User: The target is ribonuclease VapC: MNKFVLDASVVLAFLNREPGFETIAALLEEAAISAVNVAEAATKLADKGANRIQETIRELKLEIMDFDEHLAYRAAALRRATRKTGLSLGDRACLATAQKLGVPAVTADRKWAQLRLDVEIQVVR
The starting antibody Fv, numbered sequentially along each chain, is: VH: QVQLQESGPGLVKPSQTLSLTCSFSGFSLTTSYVRVGWIRQPSGKGLEWLAHISFRWPDLYNPSLKSRLTISKDTSKNQVSLKITSVTAADTAVYFCARRSGPGLTFNSWGQGTLVTVSS VL: DIQMTQSTSSLSASVGDRVTITCRASQSVYGDLNWYQQKPGKAVKLLIYWNNKLQSGVPSRFSGSGSGTDYTLTISSLQQEDFATYFCQQDLYLPKTFGQGTKLEIK

Reply: All structures and outcomes here come from computational prediction, not from an assay.

User: How would you characterise the impact of heavy L105F with light K96E on the bound state?

Reply: It is predicted to be destabilised. In the baseline, heavy L105 rests against target Q99 and G102, and light K96 forms a salt bridge with target D118. The candidate has no reliable pose. Putting an acid near D118 plausibly hurts, though the bulkier phenylalanine may contribute.

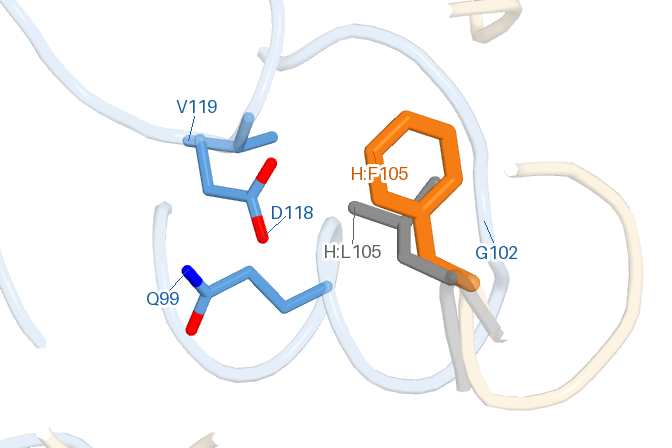
Heavy L105F overlaid on the baseline pose, with the old side chain gray, the new one orange, and target Q99, G102, D118 and V119 blue. In every panel, a dashed line is a polar contact in that particular model; the discussion ignores those that don't recur across predictions.

User: Does the candidate with heavy R35Y, light D32Y and light Y93L lose affinity?

Reply: Yes, predicted affinity is lost. Heavy R35 holds target D118 by a salt bridge and a backbone hydrogen bond, light D32 pairs with target R74, and light Y93 touches target A77. The new contacts are uncertain, but neutral tyrosines cannot supply either salt bridge.

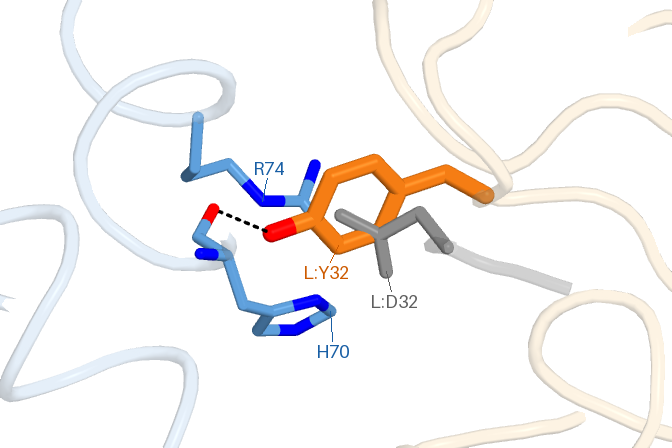
Light D32Y beside target H70 and R74.

User: Is heavy R56K with light G31Y and Y93W an upgrade?

Reply: No, a predicted downgrade. Heavy R56 pairs with target E120, light G31 grazes target H70, and light Y93 meets target A77. Two larger rings might crowd the light loops, but without a dependable pose the cause stays open.

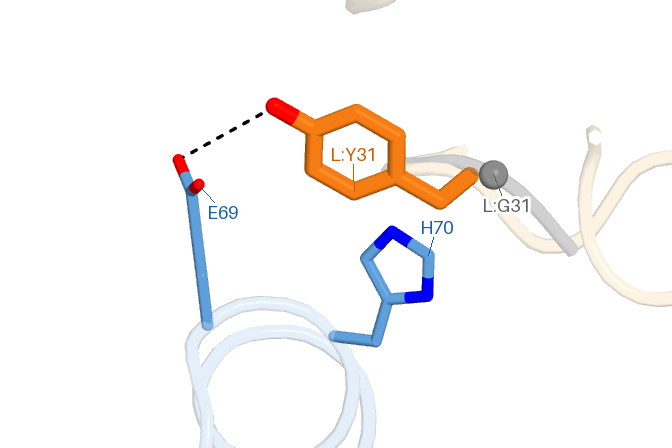
Light G31Y beside target E69 and H70.

User: Does heavy Y33D with light Q55H bind worse than the baseline?

Reply: Yes, it is predicted to be worse. Heavy Y33 lies against target V103 and P104, while light Q55 has no lasting contact. The candidate cannot be placed confidently, but aspartate seems a poor substitute for a ring on that nonpolar patch.

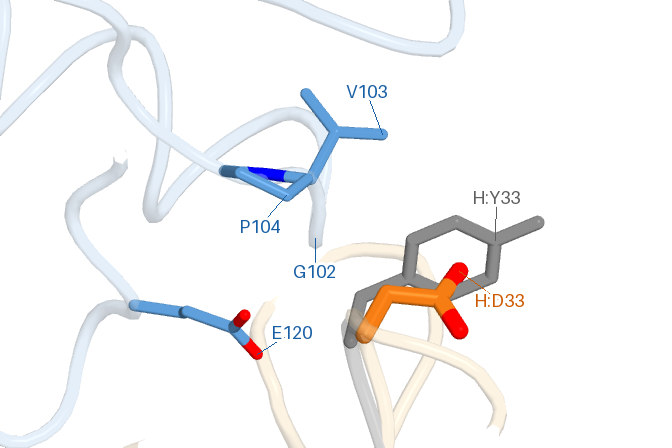
Heavy Y33D overlaid on the baseline pose, near target V103 and P104.

User: What is your best estimate: does heavy P58H strengthen, weaken or preserve binding?

Reply: Strengthens it greatly, by this estimate, making this the new baseline. In CDR-H2, proline only leans on target R116. Histidine keeps that contact and hydrogen-bonds to R116 and the target L115 backbone, while heavy W57 gains packing against target V119. The polar ring probably helps by offering bonds that proline's side chain cannot.

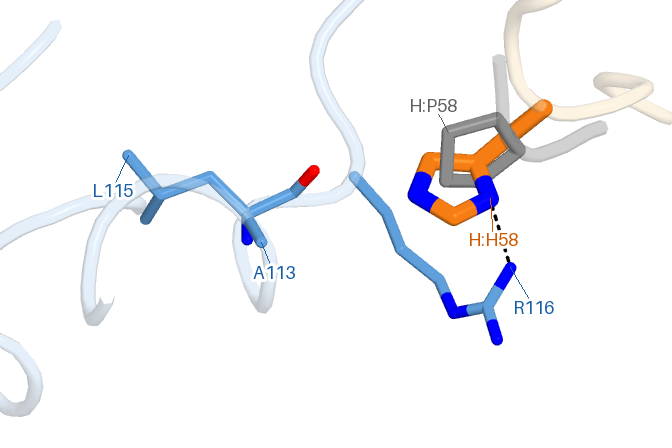
Heavy P58H beside target A113, L115 and R116.

User: True or false: heavy G102N with heavy G104Y would boost affinity.

Reply: False; predicted affinity drops sharply. Heavy N102 packs against target G102, which the glycine only brushed. Heavy Y104 leans on target K100, but the backbone hydrogen bond to it disappears, as does some packing on target Q99 and L71. CDR-H3 may need glycine's flexibility to bring the backbones together.

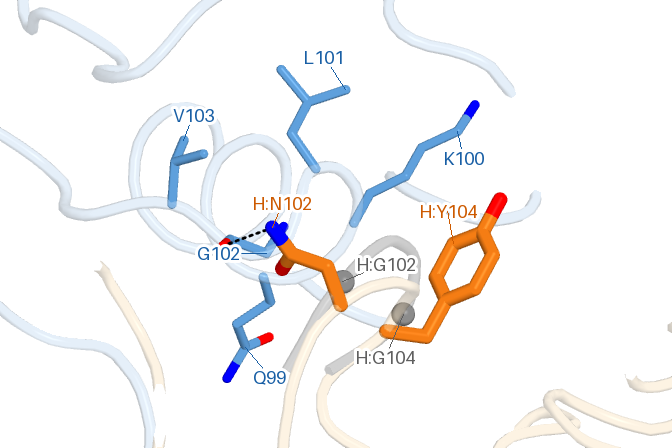
Heavy G104Y and G102N along target Q99 to V103.

User: What does light W50N do to the bound state?

Reply: It is predicted to destabilise it. This CDR-L2 tryptophan covers target H70, L71 and K100, whereas asparagine reaches only H70. The small amide probably buries too little of that surface.

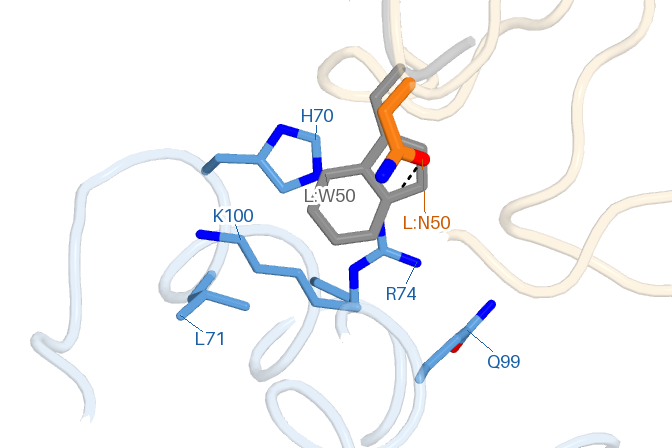
Light W50N beside target H70, L71 and K100.

User: Does light Y93I with light K96R lose affinity?

Reply: No, predicted affinity is roughly preserved, and the baseline stays. Light Y93 only skims target A77 here, so isoleucine's lack of contact likely costs little. Arginine keeps the salt bridge to target D118, which gains packing from heavy R35 but loses its hydrogen bond with heavy H52.

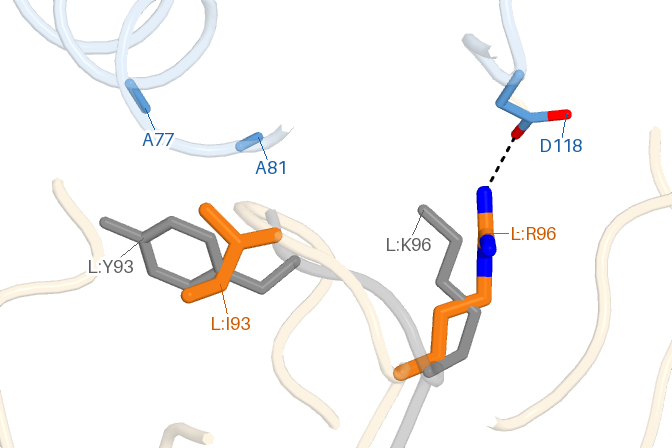
Light K96R and Y93I with target A77, A81 and D118.

User: Is heavy R35Y and R100N with light G31N an upgrade?

Reply: No, a computed downgrade. Both arginines form salt bridges with target D118. Heavy Y35 hydrogen-bonds to the target backbone at D118 and E120, but neither asparagine makes a steady contact. The tyrosine's bonds apparently fail to offset the combined losses.

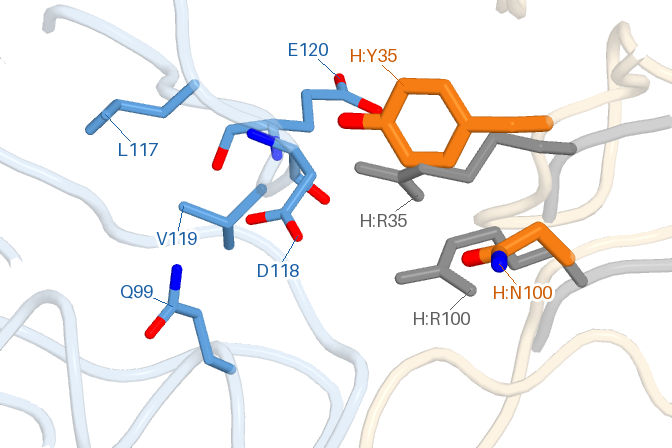
Heavy R35Y and R100N near target D118 and E120.

User: Is light K96E alone worse at binding than the baseline?

Reply: Yes, it is modelled as worse. The salt bridge to target D118 goes, and glutamate finds no stable partner. Extra heavy-chain packing does not compensate. Since arginine is tolerated here, positive charge seems to be what matters.

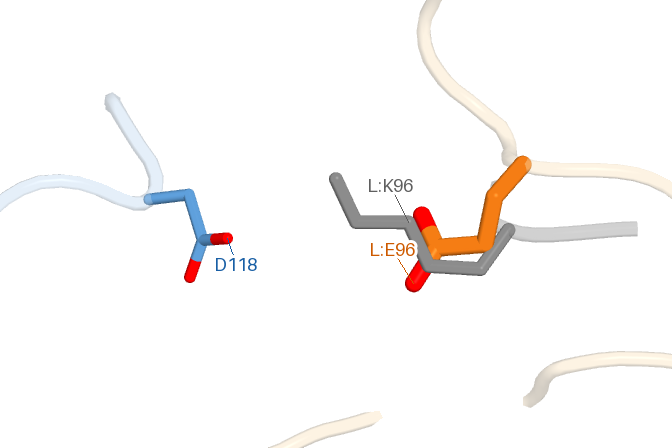
Light K96E beside target D118.

User: Would you estimate that heavy G104Q with light L92D strengthens, weakens or preserves binding?

Reply: Weakens it greatly, by this estimate. Heavy G104 bonds backbone to backbone with target K100, and light L92 rests on target R74 and A77. No trustworthy pose emerges; a stiffer loop, lost nonpolar packing or both could be responsible.

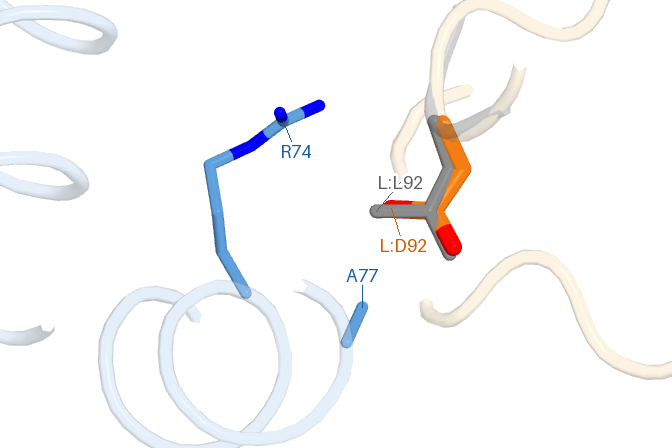
Light L92D overlaid on the baseline pose, near target R74 and A77.

User: How would you characterise the impact of heavy W57Y with heavy H58T?

Reply: The modelled bound state is strongly destabilised. The original pair hydrogen-bonds to target R116 and the backbone of L115, L117 and V119, with tryptophan covering V119 through I121. Threonine may be too short to replace histidine, but the pose is uncertain and neither change is isolated.

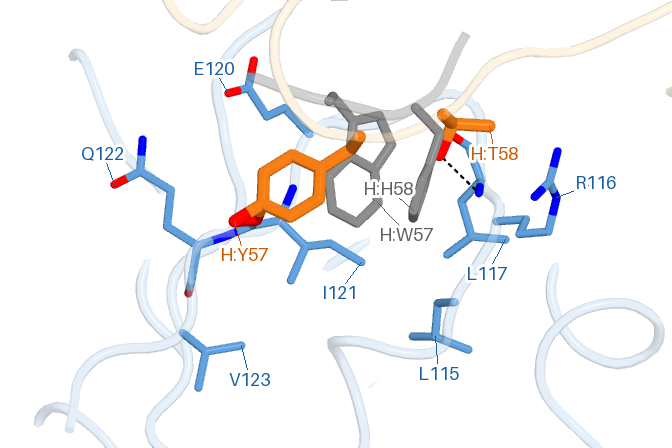
Heavy W57Y and H58T near target L115, R116, L117 and I121.

User: Does heavy Y33N with light L92E lose affinity?

Reply: Yes, much of the predicted affinity is lost. Asparagine keeps tyrosine's contact with target P104 and adds hydrogen bonds to target G102 and E120. Glutamate still touches target A77 and trades packing on target R74 for a salt bridge. These contacts do not explain the loss; stripping water from the new polar groups may be costly.

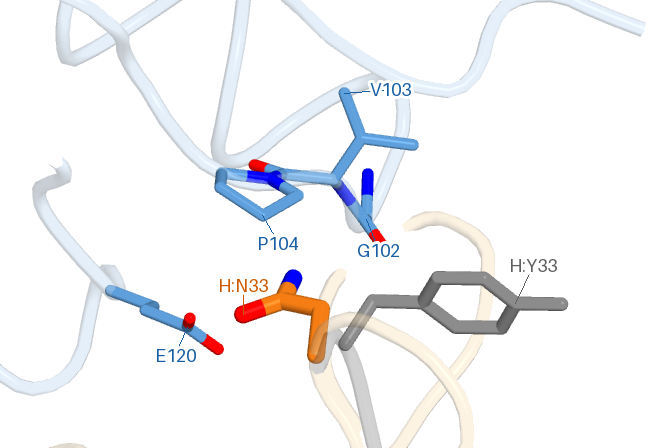
Heavy Y33N beside target G102, V103, P104 and E120.

User: Is combining heavy Y33D, R35G and P103D an upgrade?

Reply: No, a large predicted downgrade, with no reliable pose. It removes the ring on target P104, an arginine holding target D118, and a proline grazing target K100 and L101. Two added acids may also be unwelcome near target D118 and E120.

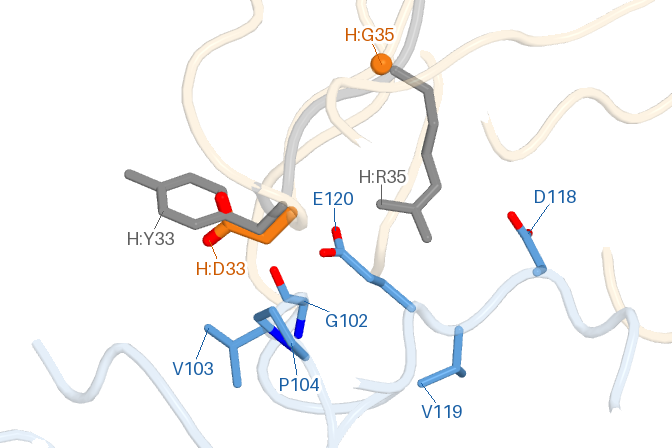
Heavy Y33D and R35G overlaid on the baseline pose, near target P104, D118 and E120.

User: Does heavy R100P with light D32G bind worse than the baseline?

Reply: No, it is predicted to be better, and both changes carry forward. Heavy position 100 loses its salt bridge to target D118, and light position 32 loses its own to target R74. Heavy R35's salt bridge and heavy H52's hydrogen bond to D118 also go. However, light D91 no longer sits close to that acid and pairs with R74 instead. Exchanging repulsion for attraction may outweigh the losses, though neither change can take sole credit.

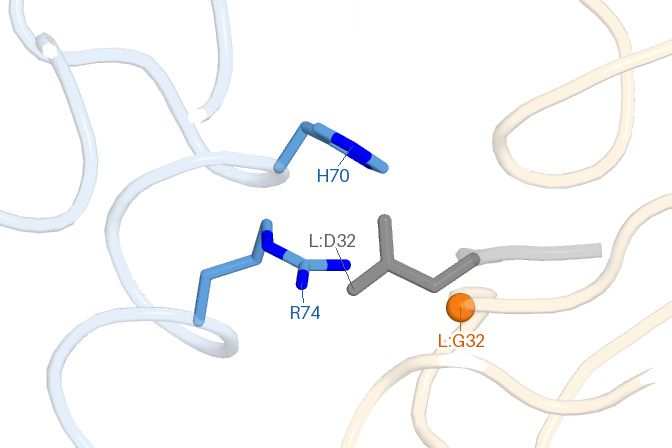
Light D32G beside target H70 and R74.

User: What is your best estimate for binding with heavy W57Y, light G32S and light Y93E?

Reply: It strengthens, by this estimate, and all three join the baseline. Heavy Y57 bonds to the target backbone at L115 and L117 instead of L117 and V119, still covering E120 and I121. Light S32 hydrogen-bonds to target H70 and R74, where glycine hardly reached, and light Y30 gains a backbone bond to H70. Light E93 swaps packing on target A77 and R80 for a salt bridge with R80. The added polar pairings plausibly help. Heavy W57Y is tolerated here, suggesting its earlier poor showing involves heavy H58T.

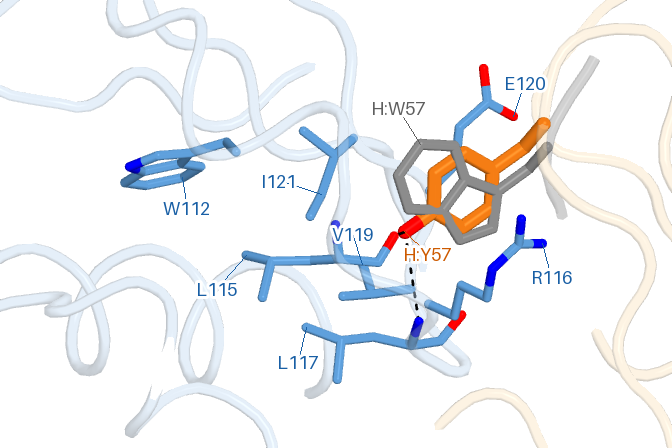
Heavy W57Y beside target L115, L117, E120 and I121.

User: Which design ranks highest, and what does this target want?

Reply: The best carries heavy W57Y, P58H and R100P with light D32S and Y93E. It ranks far above the start, with a confidently predicted interface: VH: QVQLQESGPGLVKPSQTLSLTCSFSGFSLTTSYVRVGWIRQPSGKGLEWLAHISFRYHDLYNPSLKSRLTISKDTSKNQVSLKITSVTAADTAVYFCARPSGPGLTFNSWGQGTLVTVSS VL: DIQMTQSTSSLSASVGDRVTITCRASQSVYGSLNWYQQKPGKAVKLLIYWNNKLQSGVPSRFSGSGSGTDYTLTISSLQQEDFATYFCQQDLELPKTFGQGTKLEIK

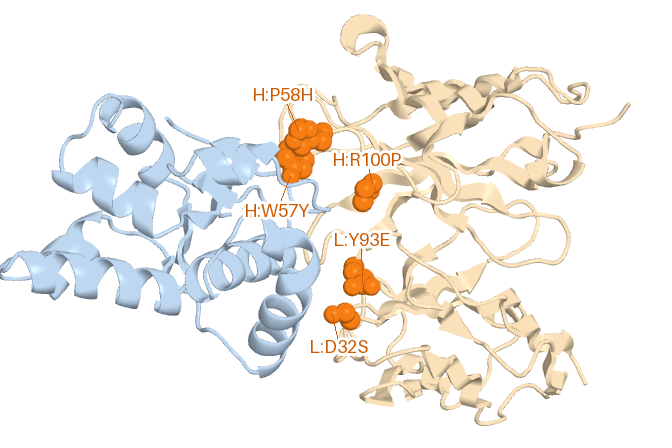
The whole complex, with the target pale blue, the binder pale orange and side chains differing from the start as orange spheres.

The predictions favor an aromatic hydrogen-bond donor at heavy 57 and histidine at heavy 58, along target A113 to I121. Target D118 is best met by a positive side chain at light 96, alongside heavy R35. Target H70, R74 and R80 suit small polar light S32 and acidic light D91 and E93, though that evidence comes from combined changes.

They also favor a broad ring at light 50 and, less directly, keeping heavy Y33, heavy L105 and light L92 for packing and heavy G104 for backbone pairing. They disfavor acids facing target D118, polar replacements at those packing positions where tried, and bulk at heavy 104. Where charges sit appears to matter more than how many salt bridges form.